Scientist: The target is human Far upstream element-binding protein 1, possibly a single domain of it, and the binder is an antibody Fv with a heavy and a light chain. Residues are numbered sequentially along each chain.
Target sequence: SMNAVQEIMIPASKAGLVIGKGGETIKQLQERAGVKMVMIQDGPQNTGADKPLRITGDPYKVQQAKEMVLELIRDQG
Starting binder, our first baseline: VH: EVQLVQSGAEVKKPGESLKISCKGSGYTFTNNWIGWVRQMPGKGLEWMGIINPYNSDTRYSPSFQGQVTISADKSISTAYLQWSSLKASDTAMYYCARDKVSILLITSDIWGQGTMVTVSS VL: DIQMTQSPSTLSASVGDRVTITCRASQSVRRYLAWYQQRPGKAPKLLIYKASNLQSGVPSRFSGSGSGTEFTLTISSLQPDDFATYYCQHGNFLTSEATFGQGTKVEIK
Every structure and binding effect discussed here is a computed prediction; nothing has been measured.

Scientist: First step: heavy D99S/light K50I. Heavy Asp99 forms a salt bridge with target Arg32, and light Lys50 forms salt bridges with target Glu71 and Asp75. Is this version predicted to be a better binder than the baseline?

Colleague: No, it is predicted to be a poorer one, so the baseline stays. Heavy Ser99 has no steady contact with the target, and light Ile50 only grazes Glu71 and Asp75. New contacts to target Lys61, Gln64 and Glu67 appear elsewhere on the heavy chain. The likely reason is lost charge pairing, since both replacements are neutral, but the two substitutions can't be separated.

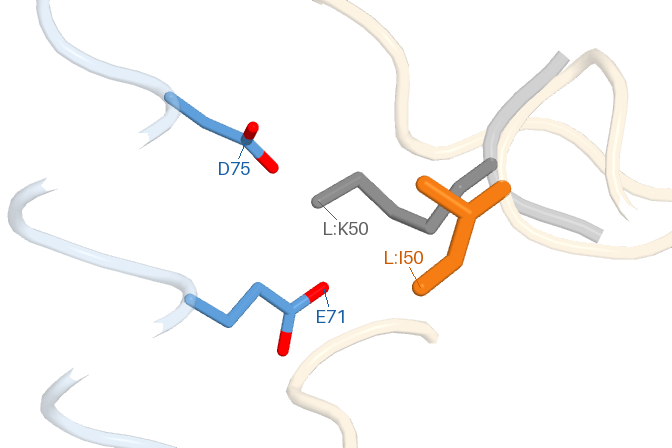
Close-up of light K50I, with the old side chain in gray, the new one in orange and target residues Glu71 and Asp75 in blue. These views use one predicted model apiece and draw its polar contacts as dashes; the discussion ignores those that don't recur across predictions.

Scientist: Next, heavy W33L/light R30Y. The side chain of heavy Trp33 hydrogen-bonds to the backbone of target Arg32 and also lies against that residue. Light Arg30 hydrogen-bonds to target Gln76 and rests on it. Is this likely to make the binder stickier?

Colleague: No, it is predicted to be less sticky, and the baseline is unchanged. Heavy Leu33 keeps only a light touch on Arg32, and light Tyr30 has no steady contact. My inference is that leucine, smaller and unable to hydrogen-bond through its side chain, can't replace tryptophan against Arg32. The light-chain change may also contribute.

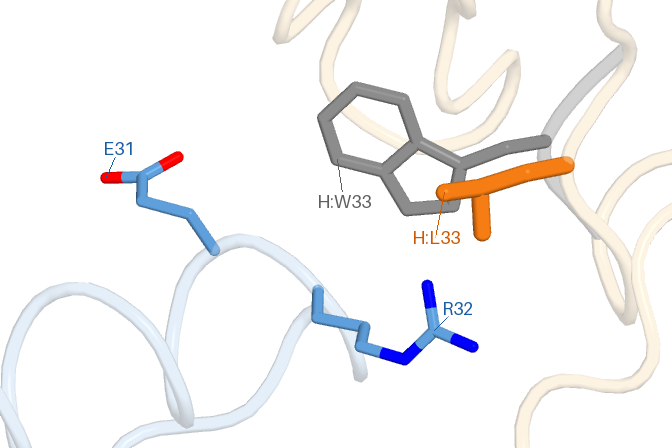
Close-up of heavy W33L, with target residues Glu31 and Arg32.

Scientist: Evaluate the effect of heavy R59N/I103L on affinity. Heavy Arg59 hydrogen-bonds to target Gln28 and forms a salt bridge with target Glu31. Heavy Ile103 makes a backbone hydrogen bond to target Arg32 and sits against target Glu71.

Colleague: Predicted affinity decreases, so we keep the baseline. Heavy Asn59 loses steady contact altogether. Heavy Leu103 still lies against Glu71, but its backbone bond to Arg32 is gone. Asparagine is shorter and uncharged, so it can't form arginine's salt bridge with Glu31; that probably hurts, though the leucine may share the blame.

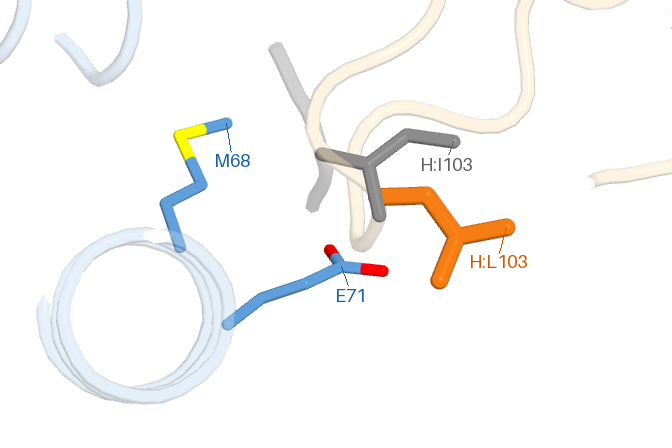
Close-up of heavy I103L, with target residues Met68 and Glu71.

Scientist: Now heavy L105P/light Y32E. Heavy Leu105 makes a backbone hydrogen bond to target Arg32. Light Tyr32 has only slight contact with target Leu72, Asp75 and Gln76. Is this a better binder than the baseline?

Colleague: Neither better nor worse: the two are predicted to be on par, and the baseline stays. Both new residues lack steady contacts. Heavy Ile103 also loses its contacts with Arg32 and Glu71, while light Phe93 gains a backbone hydrogen bond to target Gln28 and lies against it. Those gains may offset the losses. A glutamate at light 32 has little to attract it to Asp75, as both are acidic.

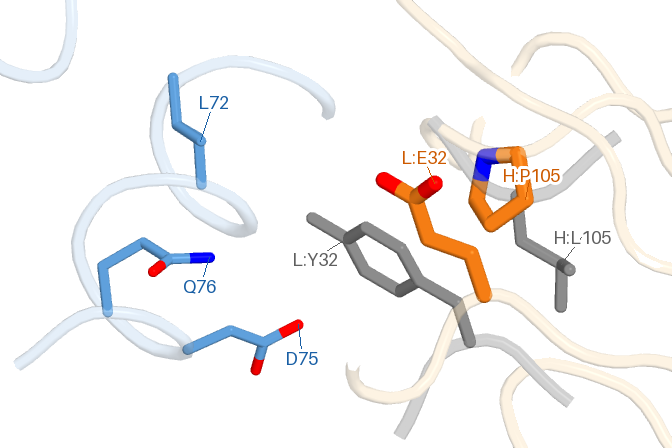
Close-up of heavy L105P and light Y32E, with target residues Leu72, Asp75 and Gln76.

Scientist: Next is heavy D57V/V101S. Heavy Asp57 sits close to target Glu31, which carries the same charge. Heavy Val101 makes a backbone hydrogen bond to target Arg32. Does this make the binder stickier?

Colleague: Yes, it is predicted to be stickier, and it becomes the new baseline. Heavy Val57 now rests against Glu31, while heavy Ser101 has only slight contacts. Nearby, the side chain of heavy Asn52 hydrogen-bonds to the backbone of Glu31, and heavy Tyr54 covers target Gly34 and Lys61. Removing the repulsion between two acids is a plausible reason, although the serine's share is unknown.

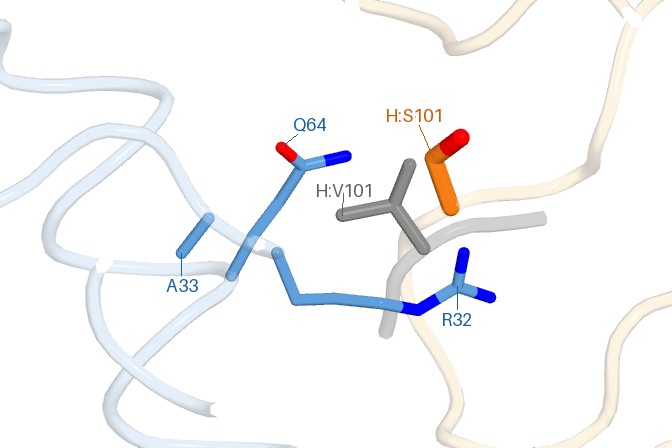
Close-up of heavy V101S, with target residues Arg32, Ala33 and Gln64.

Scientist: On that baseline, evaluate heavy I103R/light L94F. Heavy Ile103 now has just its backbone hydrogen bond to target Arg32. Light Leu94 nestles against target Thr25, Leu29 and Leu72, with a backbone hydrogen bond to target Gln28.

Colleague: Predicted affinity decreases, and the baseline holds. Yet both backbone bonds survive, and light Phe94 even adds packing against Gln28. The one recorded loss is heavy Leu104's backbone hydrogen bond to target Glu71. The contacts don't really explain the drop.

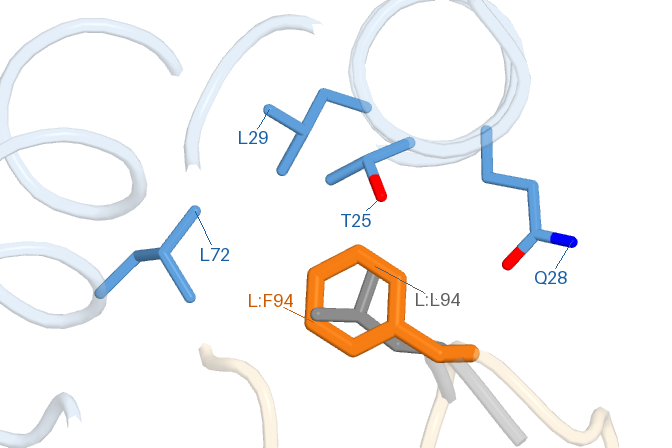
Close-up of light L94F, with target residues Thr25, Gln28, Leu29 and Leu72.

Scientist: Then heavy N31Y/Y54R/L104Y/light F93W. Heavy Asn31 lies on target Tyr60, and heavy Tyr54 on target Gly34 and Lys61. Heavy Leu104 sits against target Met68, Glu71 and Leu72, with a backbone hydrogen bond to Glu71. Light Phe93 covers target Gln28 and Arg32. Is the result a better binder?

Colleague: No, it is predicted to be a far poorer one; the baseline stays. Heavy Tyr31 reaches both Tyr60 and Lys61, but heavy Arg54 has only faint contact with Lys61 and target Asp58. Heavy Tyr104 keeps just Leu72, and light Trp93 just Arg32. The side-chain bonds from heavy Asn52 and Asn55 to the Glu31 backbone also disappear. Placing arginine near Lys61, another positive charge, may be one cause among four candidates.

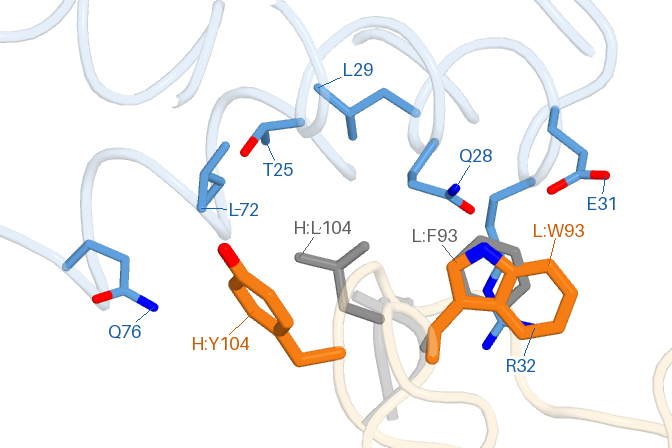
Close-up of heavy L104Y and light F93W, with target residues Thr25, Gln28, Leu29, Glu31, Arg32, Leu72 and Gln76.

Scientist: Next, heavy I103S/light R30M. Heavy Ile103 has its backbone hydrogen bond to target Arg32; light Arg30 hydrogen-bonds to target Gln76 and lies against it. Stickier?

Colleague: Yes, predicted to be stickier, so this pair joins the baseline. Heavy Ser103 keeps the backbone bond, and light Met30 still rests on Gln76 without the hydrogen bond. Light Tyr32 now hydrogen-bonds to target Glu71, and heavy Arg59 to target Gln28. Since heavy 103 makes its contact through the backbone, a small side chain may be enough there. Which substitution helps more is unresolved.

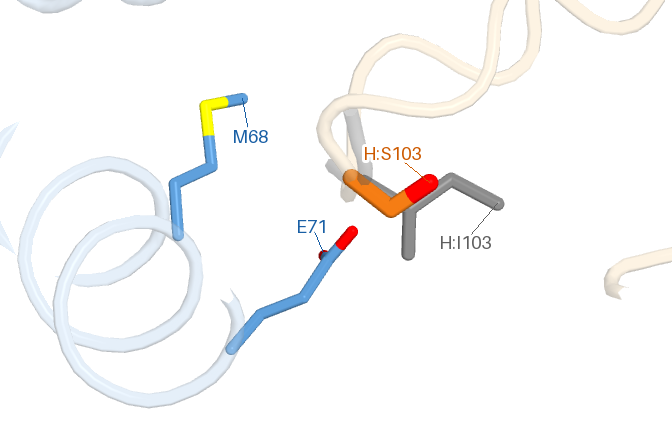
Close-up of heavy I103S, with target residues Met68 and Glu71.

Scientist: Evaluate heavy Y54D/S102K/L104Y/light L94I. Heavy Tyr54 covers target Gly34 and Lys61, while heavy Ser102 lightly meets Gln64, Met68 and Glu71. Heavy Leu104 sits on Met68, Glu71 and Leu72, with its backbone bond to Glu71. Light Leu94 contacts target Thr25, Gln28, Leu29 and Leu72.

Colleague: No discernible effect on predicted affinity; the baseline is kept. Heavy Asp54 has only a weak touch on Lys61, and the heavy Asn52 and Asn55 bonds to the Glu31 backbone are lost. Against that, heavy Lys102 lies along Gln64 and target Glu67, an acidic partner for its positive charge. Heavy Tyr104 keeps its predecessor's contacts and adds Leu29, and light Ile94 loses only Leu72. Gains and losses may simply cancel.

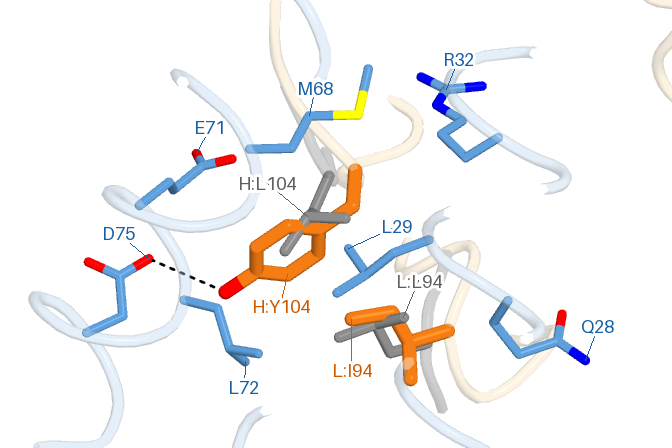
Close-up of heavy L104Y and light L94I, with target residues Gln28, Leu29, Arg32, Met68, Glu71, Leu72 and Asp75.

Scientist: Now heavy N31D/Y54D/S101V/S102T. Heavy Asn31 lies on target Tyr60, and heavy Tyr54 on Gly34 and Lys61. Heavy Ser101 and Ser102 make only slight contacts around target Gln64 and Met68. Is it better than the baseline?

Colleague: No, it is predicted to be far poorer, and the baseline stays. Heavy Asp54 does form a salt bridge with Lys61, but heavy Asp31 merely brushes Tyr60 and Lys61. Positions 101 and 102 remain peripheral, and the heavy Asn52 and Asn55 bonds to Glu31 go again. One new charge pair apparently doesn't make up for the lost packing, though no single substitution can be blamed.

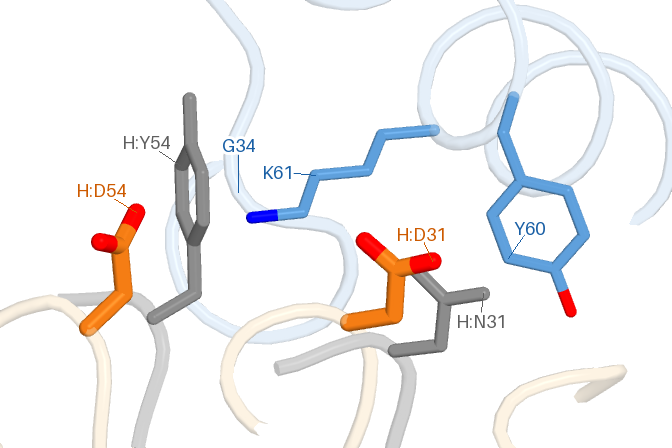
Close-up of heavy Y54D and N31D, with target residues Gly34, Tyr60 and Lys61.

Scientist: Same area, smaller changes: heavy N31G/Y54F. The old residues are again heavy Asn31 on target Tyr60 and heavy Tyr54 on target Gly34 and Lys61. Stickier?

Colleague: No, predicted to be much less sticky; the baseline is unchanged. Heavy Gly31 leaves only faint contacts, and heavy Phe54 holds Lys61 but not Gly34. The heavy Asn52 and Asn55 bonds to Glu31 vanish too. Glycine has no side chain to cover Tyr60, which probably matters, but the loss of tyrosine's hydroxyl at 54 can't be ruled out.

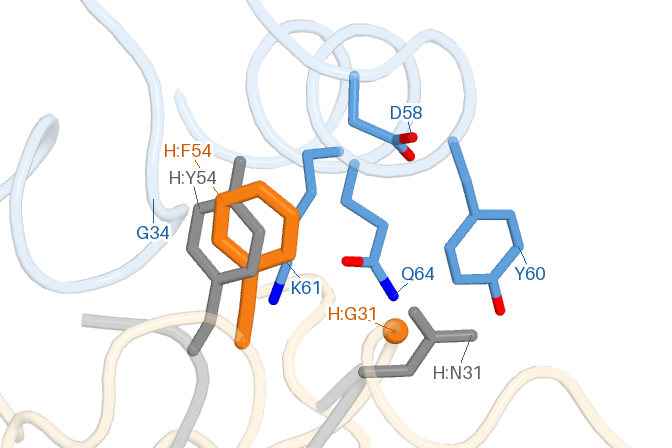
Close-up of heavy Y54F and N31G, with target residues Gly34, Asp58, Tyr60, Lys61 and Gln64.

Scientist: Evaluate heavy N52R/Y54D/S103P/L104Y. The side chain of heavy Asn52 bonds to the Glu31 backbone, and heavy Tyr54 covers Gly34 and Lys61. Heavy Ser103 has its backbone bond to Arg32, and heavy Leu104 contacts Met68, Glu71 and Leu72.

Colleague: Predicted affinity falls sharply, so the baseline stays. Heavy Arg52 preserves the bond to the Glu31 backbone, and heavy Asp54 forms a salt bridge with Lys61. However, heavy Pro103 gives up the backbone bond to Arg32 for packing on Met68 and Glu71, and heavy Tyr104 keeps only Leu72. Light Tyr32 also loses Glu71. The bulkier tyrosine may fit poorly beside proline, but that is a guess.

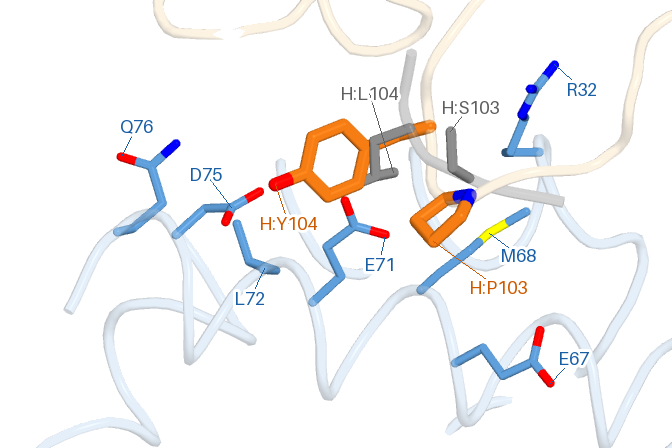
Close-up of heavy L104Y and S103P, with target residues Arg32, Glu67, Met68, Glu71, Leu72, Asp75 and Gln76.

Scientist: Next, heavy I50A/D99E. Heavy Ile50 only skims target Arg32, whereas heavy Asp99 forms a salt bridge with it. Better than the baseline?

Colleague: Predicted to be on par, so no change of baseline. Heavy Ala50 has no steady contact, and heavy Glu99 keeps the salt bridge. That is consistent with glutamate carrying the same negative charge as aspartate, and with Ile50 having had little contact to lose.

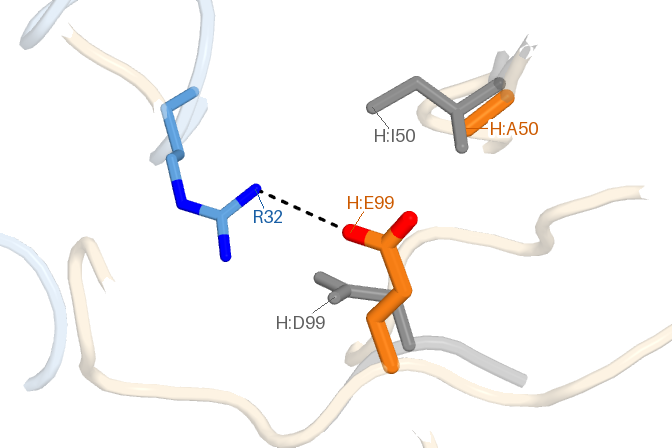
Close-up of heavy D99E and I50A, with target residue Arg32.

Scientist: Then heavy W33D/S102Q. Heavy Trp33 lies on target Arg32 and its side chain bonds to that residue's backbone; heavy Ser102 has slight contacts with Gln64, Met68 and Glu71. Stickier?

Colleague: No, predicted to be less sticky, and the baseline remains. Heavy Asp33 gains a salt bridge with Arg32, and heavy Gln102 a hydrogen bond to target Tyr60. Even so, the prediction falls. Perhaps the small acid can't replace the broad aromatic surface of tryptophan, though the glutamine is a second variable.

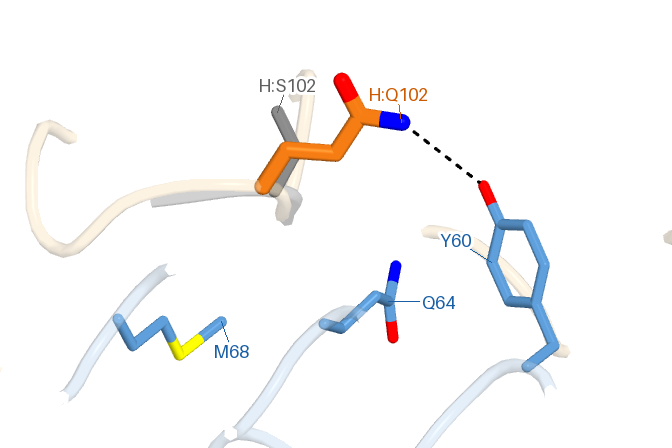
Close-up of heavy S102Q, with target residues Tyr60, Gln64 and Met68.

Scientist: Evaluate heavy S102K/L105S/light Y32K/N92Y. Heavy Ser102 and light Asn92 have only slight contacts. Heavy Leu105 makes a backbone hydrogen bond to target Arg32, and light Tyr32 hydrogen-bonds to target Glu71 and Asp75.

Colleague: Predicted affinity increases, and this becomes the baseline. Light Lys32 forms salt bridges with Glu71 and Asp75, heavy Ser105 keeps the backbone bond, and heavy Lys102 and light Tyr92 stay peripheral. Light Lys50 loses its salt bridge with Glu71. A positive charge facing two acids is the likeliest benefit, but the four changes aren't isolated.

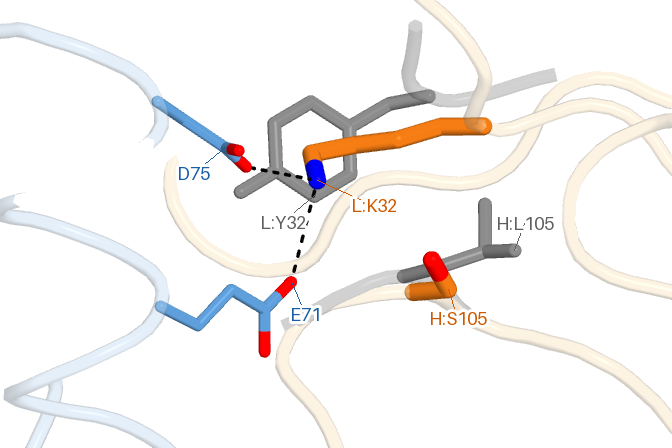
Close-up of light Y32K and heavy L105S, with target residues Glu71 and Asp75.

Scientist: And heavy Y54F/N55F/S103R/light F93W? Heavy Tyr54 covers Gly34 and Lys61, and the side chain of heavy Asn55 bonds to the Glu31 backbone. Heavy Ser103 has its backbone bond to Arg32, and light Phe93 lies on Gln28 and Arg32. Is this better?

Colleague: No, it is predicted to be far poorer, so the baseline stands. The model doesn't settle on a reliable placement for this version, so there are no new contacts to interpret and no firm reason to offer.

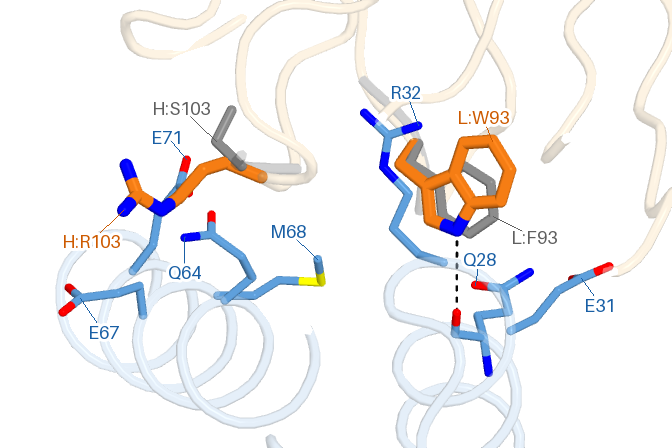
Close-up of heavy S103R and light F93W, with target residues Gln28, Glu31, Arg32, Gln64, Glu67, Met68 and Glu71.

Scientist: Which design does that leave as the overall best?

Colleague: The one with heavy D57V/V101S/S102K/I103S/L105S and light R30M/Y32K/N92Y, predicted to bind far better than the starting design.
Final binder: VH: EVQLVQSGAEVKKPGESLKISCKGSGYTFTNNWIGWVRQMPGKGLEWMGIINPYNSVTRYSPSFQGQVTISADKSISTAYLQWSSLKASDTAMYYCARDKSKSLSITSDIWGQGTMVTVSS VL: DIQMTQSPSTLSASVGDRVTITCRASQSVMRKLAWYQQRPGKAPKLLIYKASNLQSGVPSRFSGSGSGTEFTLTISSLQPDDFATYYCQHGYFLTSEATFGQGTKVEIK

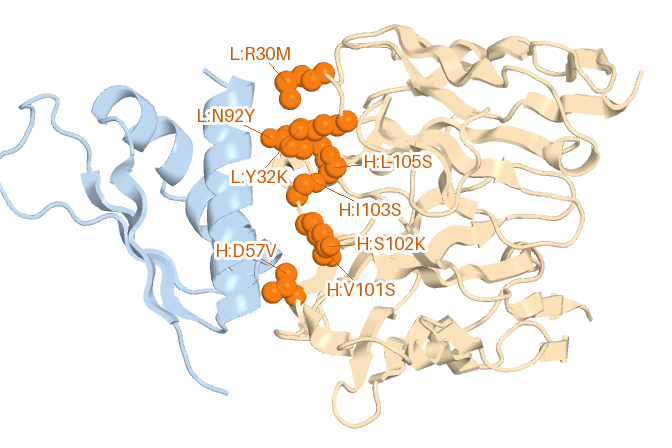
The whole final complex, with the target in pale blue, the binder in pale orange and the side chains that differ from the start as orange spheres.

Scientist: So what does this target want from a binder?

Colleague: The predictions favor matching its charges while keeping close packing. Target Arg32 wants an acid at heavy 99, where aspartate and glutamate both serve, and tryptophan at heavy 33, where leucine and aspartate each came with a decline. Target Glu31 favors arginine at heavy 59 and an uncharged residue, not an acid, at heavy 57. Asparagines at heavy 52 and 55 can hold its backbone.

Around target Tyr60 and Lys61, keep heavy Asn31 and Tyr54. Every step altering Asn31 fell far behind, as did all but one altering Tyr54, always alongside other substitutions. A salt bridge from Asp54 to Lys61 didn't rescue the steps that had it.

At heavy 103, small serine is favored; leucine, arginine and proline all sat in losing combinations. Keep leucine at heavy 104, since tyrosine never brought a gain. On the light chain, lysine at 32 suits acidic Glu71 and Asp75. Phenylalanine at 93 looks safer than tryptophan, and leucine at 94 has not been bettered by phenylalanine or isoleucine.

Above all, avoid placing like charges together, and don't count a new contact as a gain if it costs established packing. Most of these lessons come from combined substitutions, so they are leads to test one at a time.